Interviewer: The target is a bacterial response regulator transcription factor: MVTLRAAGEQSERQQGGNQALIEPLSERELEVLQLVAAGLSNREISERLFLALSTVKGHNRNIYDKLQVQRRTEAIARARELGIL

The starting design is an antibody Fv, numbered sequentially along each chain: VH: EVQLQESGPSLVKPSQTLSLTCSVTGDSITSGDLSWIRKFPGNKLEYMGYIDFRGDTHYHPSLKSRISITRDTSKNQYYLQLNSVTTEDTATYYCASGRDMVWGAGTTVTVSS VL: DIVLTQSPATLSVTPGDSVSLSCRASQSVDDELHWYQQKSHESPRLLIKYADDLVSGIPSRFSGSGSGTDFTLSINSVETEDFGMYFCQQNYTEPDTFGGGTKLEIK

How does it sit?

Designer: The heavy chain lies against target Q70, R71, E74, R78 and E81. The light chain reaches from target S41 and N42 across K57, R61 and Y64 to R71 and R72. Every structure and effect described here is a computed prediction, not a measurement.

Interviewer: The first trial is heavy-chain D33S. The aspartate bonds to target Q70 through its backbone, forms a salt bridge with R71 and sits near E74. Does the edit undermine what the starting design does well?

Designer: No, it is predicted to build on it, and the variant becomes the parent sequence. Serine hydrogen-bonds to target E74. Relieving repulsion between the two acids probably outweighs losing the salt bridge.

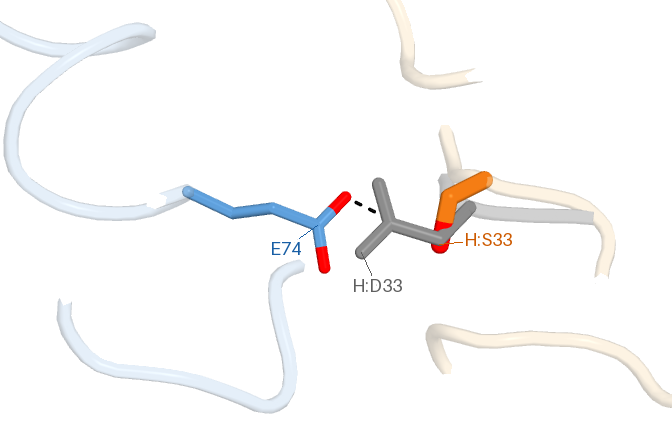
Heavy-chain D33S beside target E74, with the old binder laid onto the new pose, the old side chain gray, the new orange and target residues blue. These views use one predicted model apiece and draw its polar contacts as dashes; the discussion ignores those that don't recur across predictions.

Interviewer: Light-chain E32 rests against target Y64 and hydrogen-bonds to it. Tell me whether E32S leaves binding better or worse than in the parent sequence.

Designer: Better, by prediction, so it is kept. Serine makes no lasting contact, but light-chain Y92 and E94 gain hydrogen bonds to target R72 and T73. The smaller residue may let their loop settle.

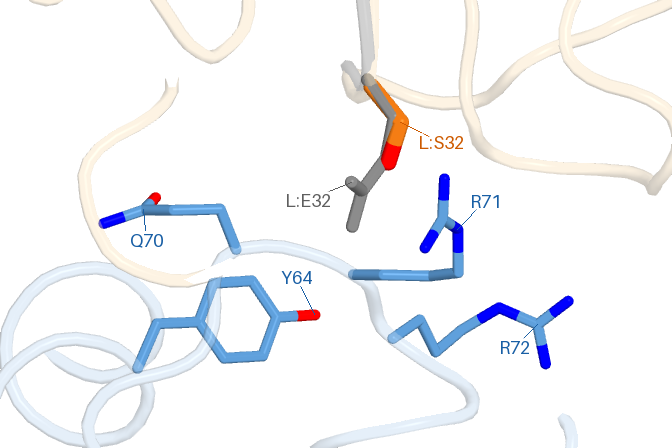
Light-chain E32S with target Y64, Q70, R71 and R72.

Interviewer: Heavy-chain F53 now lies against target A77, R78 and E81. Does the F53S variant bind more tightly?

Designer: No, about as tightly in the model, so the parent sequence stays. The pose shifts and serine bonds to the backbone of target Q68. Gains and losses apparently cancel.

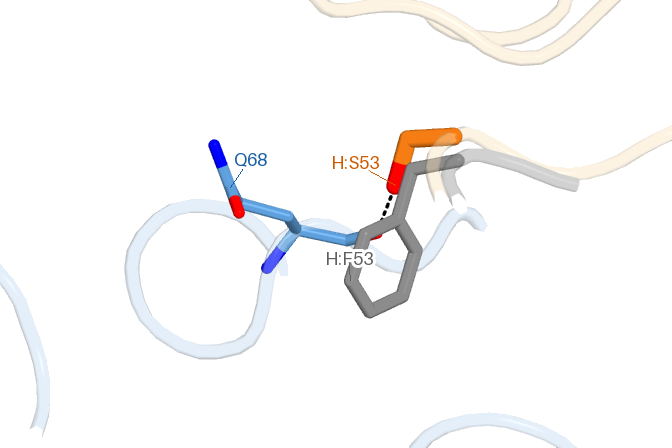
Heavy-chain F53S beside target Q68, with the old binder laid onto the new pose.

Interviewer: Neither heavy-chain D56 nor light-chain T93 holds a steady contact. Would D56N with T93D disrupt binding?

Designer: No, predicted binding improves, and both carry forward. Light-chain D93 forms a salt bridge with target R72, while heavy-chain N56 stays unengaged. The bridge is a plausible cause, but neither edit is tested alone.

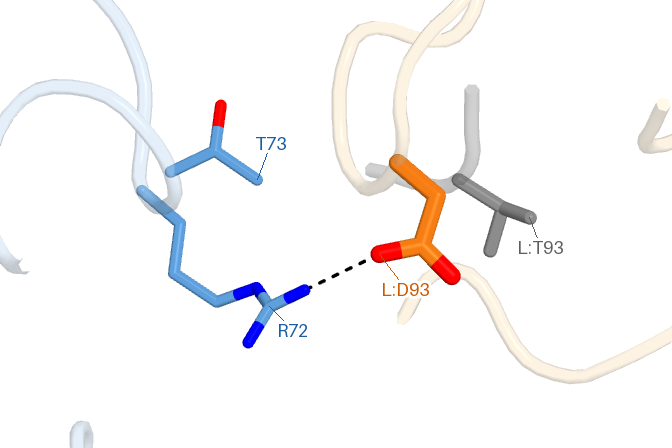
Light-chain T93D with target R72 and T73.

Interviewer: Heavy-chain T30 grazes target Q68, and light-chain Y92 leans on target R72, also bonding to it through its backbone. Do T30G and Y92F together undermine the parent sequence?

Designer: Yes, the prediction is worse, and both are dropped. The pose shifts, glycine brushes target R78, and phenylalanine keeps both contacts with R72. A looser loop or the missing hydroxyl could be responsible; the contacts don't settle it.

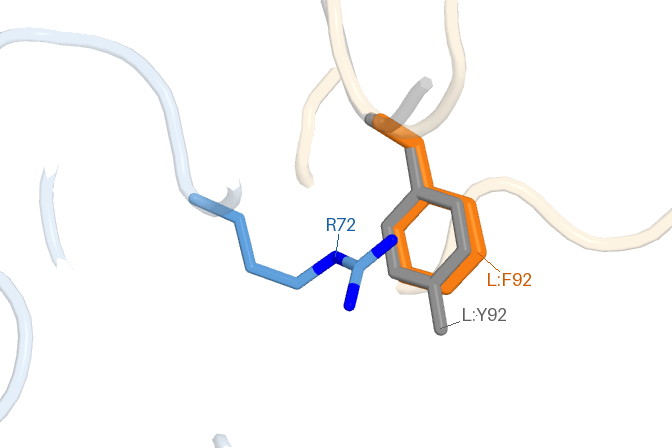
Light-chain Y92F beside target R72.

Interviewer: Heavy-chain D52 sits near the like charge of target E74. Light-chain D31 hydrogen-bonds to target N42 and touches K57. Is binding better or worse with D52H and D31F?

Designer: Far worse, as modelled. Histidine meets target E74 and phenylalanine covers N42, L53 and K57, but hydrogen bonds to target N42, Q70 and T73 go. Replacing an acid with a nonpolar ring beside a lysine may be costly, though either edit could be to blame.

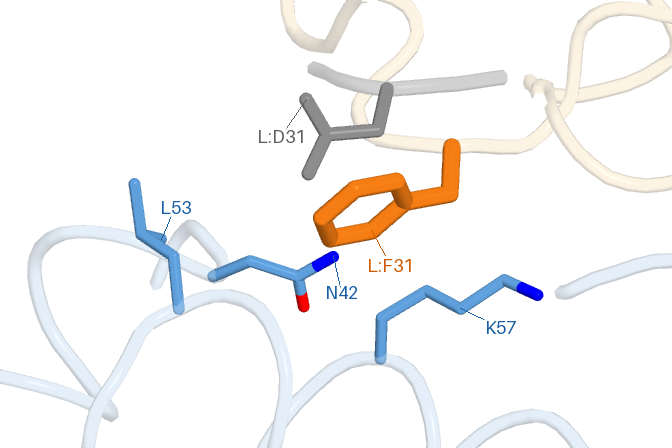
Light-chain D31F with target N42, L53 and K57.

Interviewer: Heavy-chain F53S returns, on a parent sequence whose ring now rests on target Q68. Does this variant bind more tightly?

Designer: No, predicted binding is again level, and phenylalanine stays. Serine only skims target Q68. The ring seems dispensable in both backgrounds.

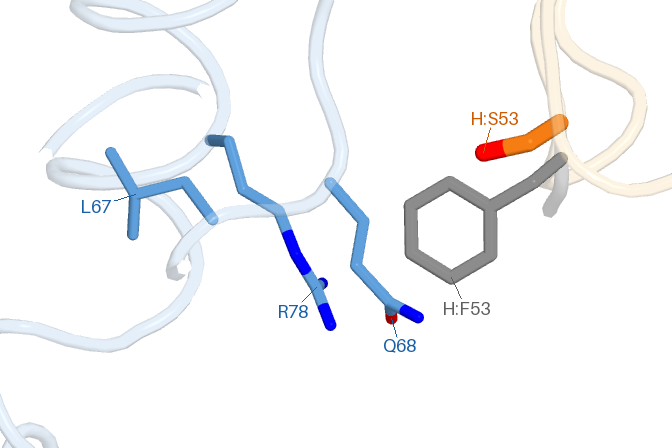
Heavy-chain F53S with target L67, Q68 and R78.

Interviewer: Next, heavy-chain F53P replaces that ring at target Q68, together with light-chain D30H. The aspartate nestles against target S41 and N42, bonding to the latter's backbone. Would the pair disrupt binding?

Designer: Yes, severely, in the prediction. Proline still touches target Q68, but histidine leaves S41 and N42 and merely grazes G39. I suspect the lost aspartate, since heavy-chain position 53 tolerates serine, though proline could also strain its loop.

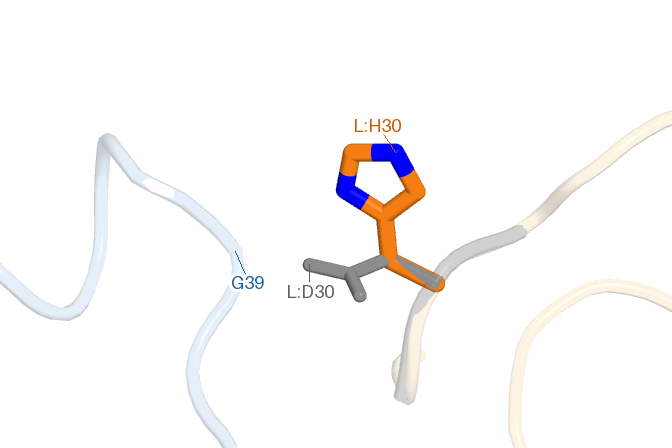
Light-chain D30H near target G39, with the old binder laid onto the new pose.

Interviewer: Light-chain D96 forms a salt bridge with target R71. Does D96Y undermine what the parent sequence does well?

Designer: Yes, it is predicted to be far worse. No reliable pose emerges, so I can't describe new contacts. Tyrosine removes the charge and adds bulk, and either might unsettle the fit around that arginine.

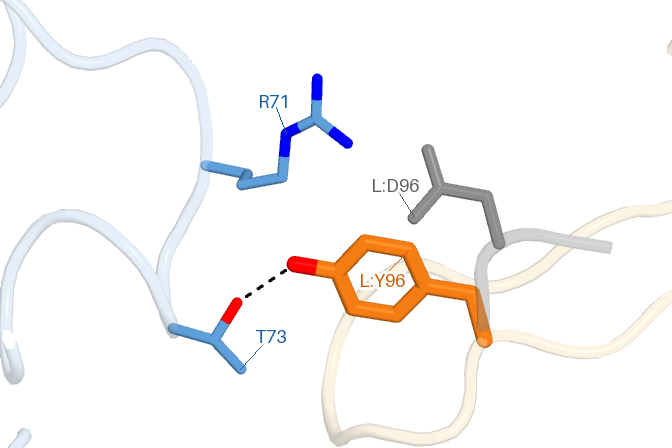
Light-chain D96Y with target R71 and T73.

Interviewer: Light-chain Y50 lies against target R61 and Y64, and its backbone bonds to K57. Tell me whether Y50R leaves binding better or worse.

Designer: Neither; computed binding looks about equal, so tyrosine stays. Arginine keeps target K57 and Y64, gives up R61 and hydrogen-bonds to Q70, which may be an even trade.

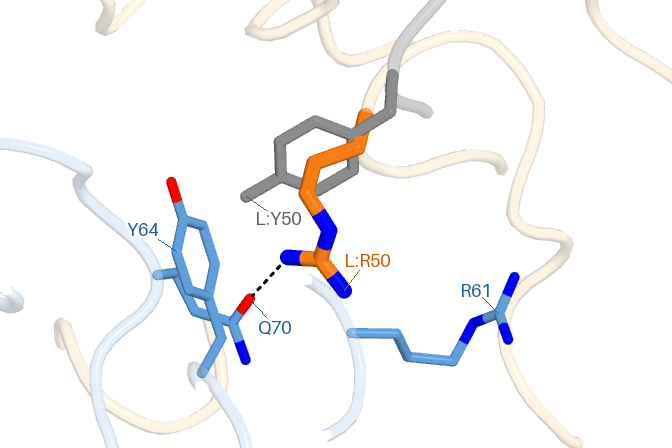
Light-chain Y50R with target R61, Y64 and Q70.

Interviewer: Heavy-chain Y50 presses against target R71 and E74. Does the Y50N variant bind more tightly than the parent sequence?

Designer: No, less tightly, by prediction. Asparagine hardly reaches either residue. The broad ring probably gives those long side chains a surface that a short amide cannot.

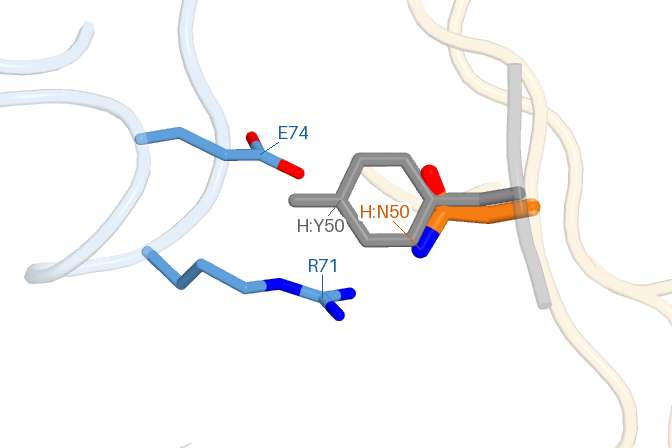
Heavy-chain Y50N with target R71 and E74.

Interviewer: Heavy-chain S31 has no lasting contact with the target. Would S31N disrupt binding?

Designer: No, modelled binding looks undisturbed, and the parent sequence stands. Asparagine brushes target Q68 and Q70, presumably too lightly to matter.

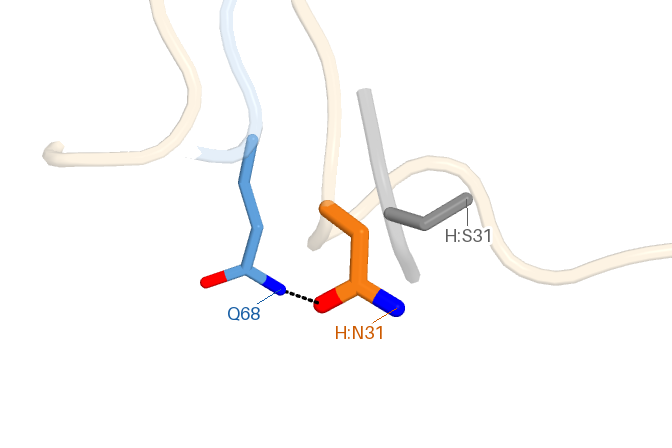
Heavy-chain S31N beside target Q68.

Interviewer: Back at light-chain D96, the salt-bridge partner of target R71, does D96S undermine the parent sequence?

Designer: Yes, the prediction is far worse, again without a dependable pose. Serine is small, so bulk alone cannot explain both results here. The missing charge is the likelier cause.

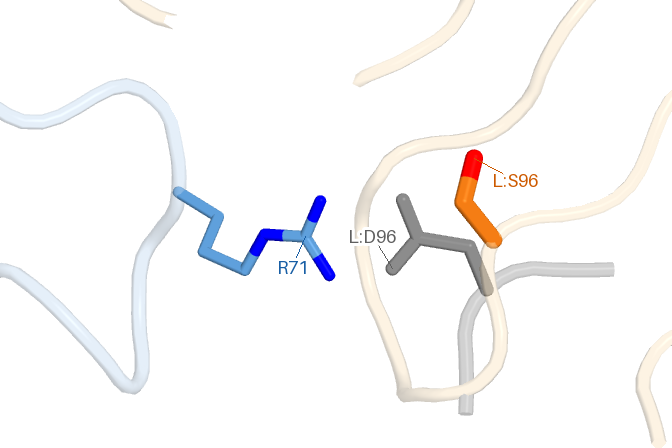
Light-chain D96S beside target R71.

Interviewer: Light-chain Y92 holds target R72 through packing and a backbone hydrogen bond. Does Y92G leave binding better or worse?

Designer: Far worse, as computed. Glycine keeps no steady contact, and the salt bridge from light-chain D93 to target R72 also disappears. Phenylalanine preserves the local contacts, so a ring probably helps position the arginine, while glycine may also loosen the loop.

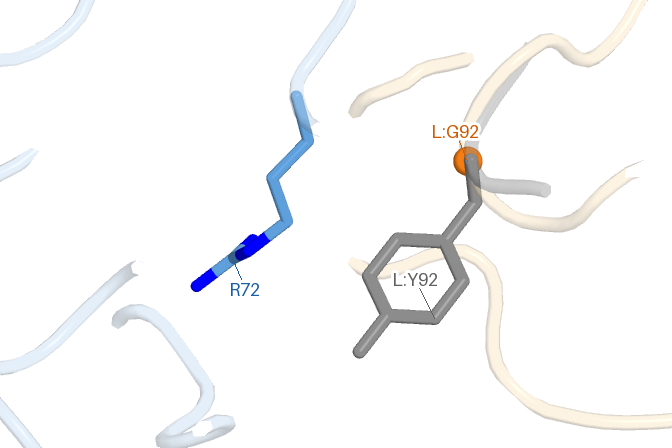
Light-chain Y92G beside target R72.

Interviewer: Light-chain D96N turns the acid paired with target R71 into an amide. Does this variant bind more tightly?

Designer: No, it is expected to bind far less tightly, and its pose is uncertain. Asparagine is nearly the same shape as aspartate but neutral. Alongside tyrosine and serine, that points strongly to a need for negative charge.

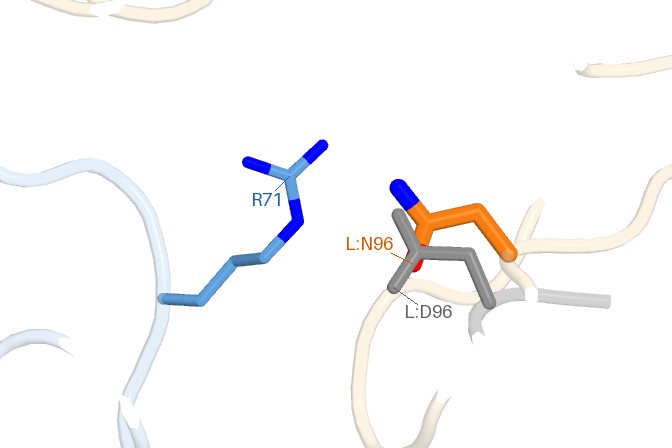
Light-chain D96N beside target R71.

Interviewer: Light-chain D30 sits against target S41 and N42 and bonds to the N42 backbone. Would D30Q alone disrupt binding?

Designer: Yes, predicted binding falls sharply. Glutamine still touches target S41 and bonds to N42, but light-chain D31 and Y50 lose their hydrogen bonds to target N42 and K57. With the histidine result, this suggests that a short acid fits best, though length and charge aren't separated.

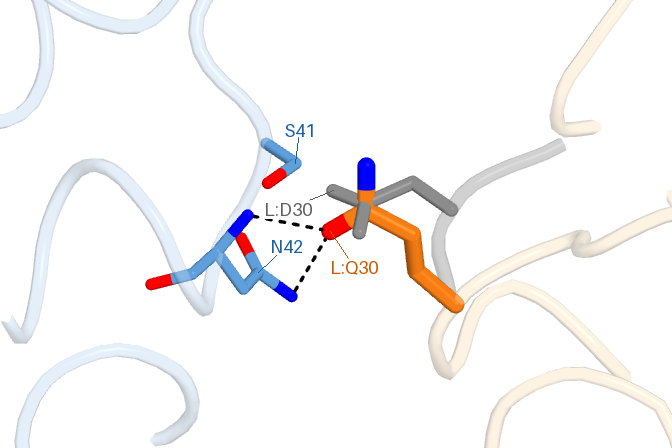
Light-chain D30Q with target S41 and N42.

Interviewer: Which design is best overall?

Designer: The one carrying heavy-chain D33S and D56N with light-chain E32S and T93D. It is predicted to be far better than the start, with a confidently modelled interface: VH: EVQLQESGPSLVKPSQTLSLTCSVTGDSITSGSLSWIRKFPGNKLEYMGYIDFRGNTHYHPSLKSRISITRDTSKNQYYLQLNSVTTEDTATYYCASGRDMVWGAGTTVTVSS VL: DIVLTQSPATLSVTPGDSVSLSCRASQSVDDSLHWYQQKSHESPRLLIKYADDLVSGIPSRFSGSGSGTDFTLSINSVETEDFGMYFCQQNYDEPDTFGGGTKLEIK

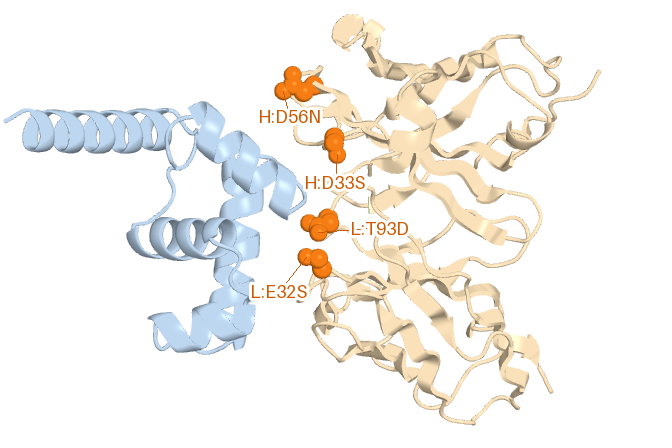
The whole final complex, with the target pale blue, the binder pale orange and side chains that differ from the start as orange spheres.

Interviewer: What does this target want from a binder?

Designer: The predictions favor acids and rings around target R71 and R72. That means aspartate at light-chain 96 and tyrosine at heavy-chain 50 for the first arginine, and tyrosine at light-chain 92, probably helped by aspartate at 93, for the second. Near target N42 they favor aspartate at light-chain 30, and less certainly at 31.

Acids don't suit every site: serine does better at heavy-chain 33, beside target E74, and at light-chain 32. Heavy-chain 31 and 53 and light-chain 50 allow some variation. Avoid neutralizing light-chain D96, putting larger neutral residues at light-chain 30, or stripping the rings from light-chain Y92 and heavy-chain Y50.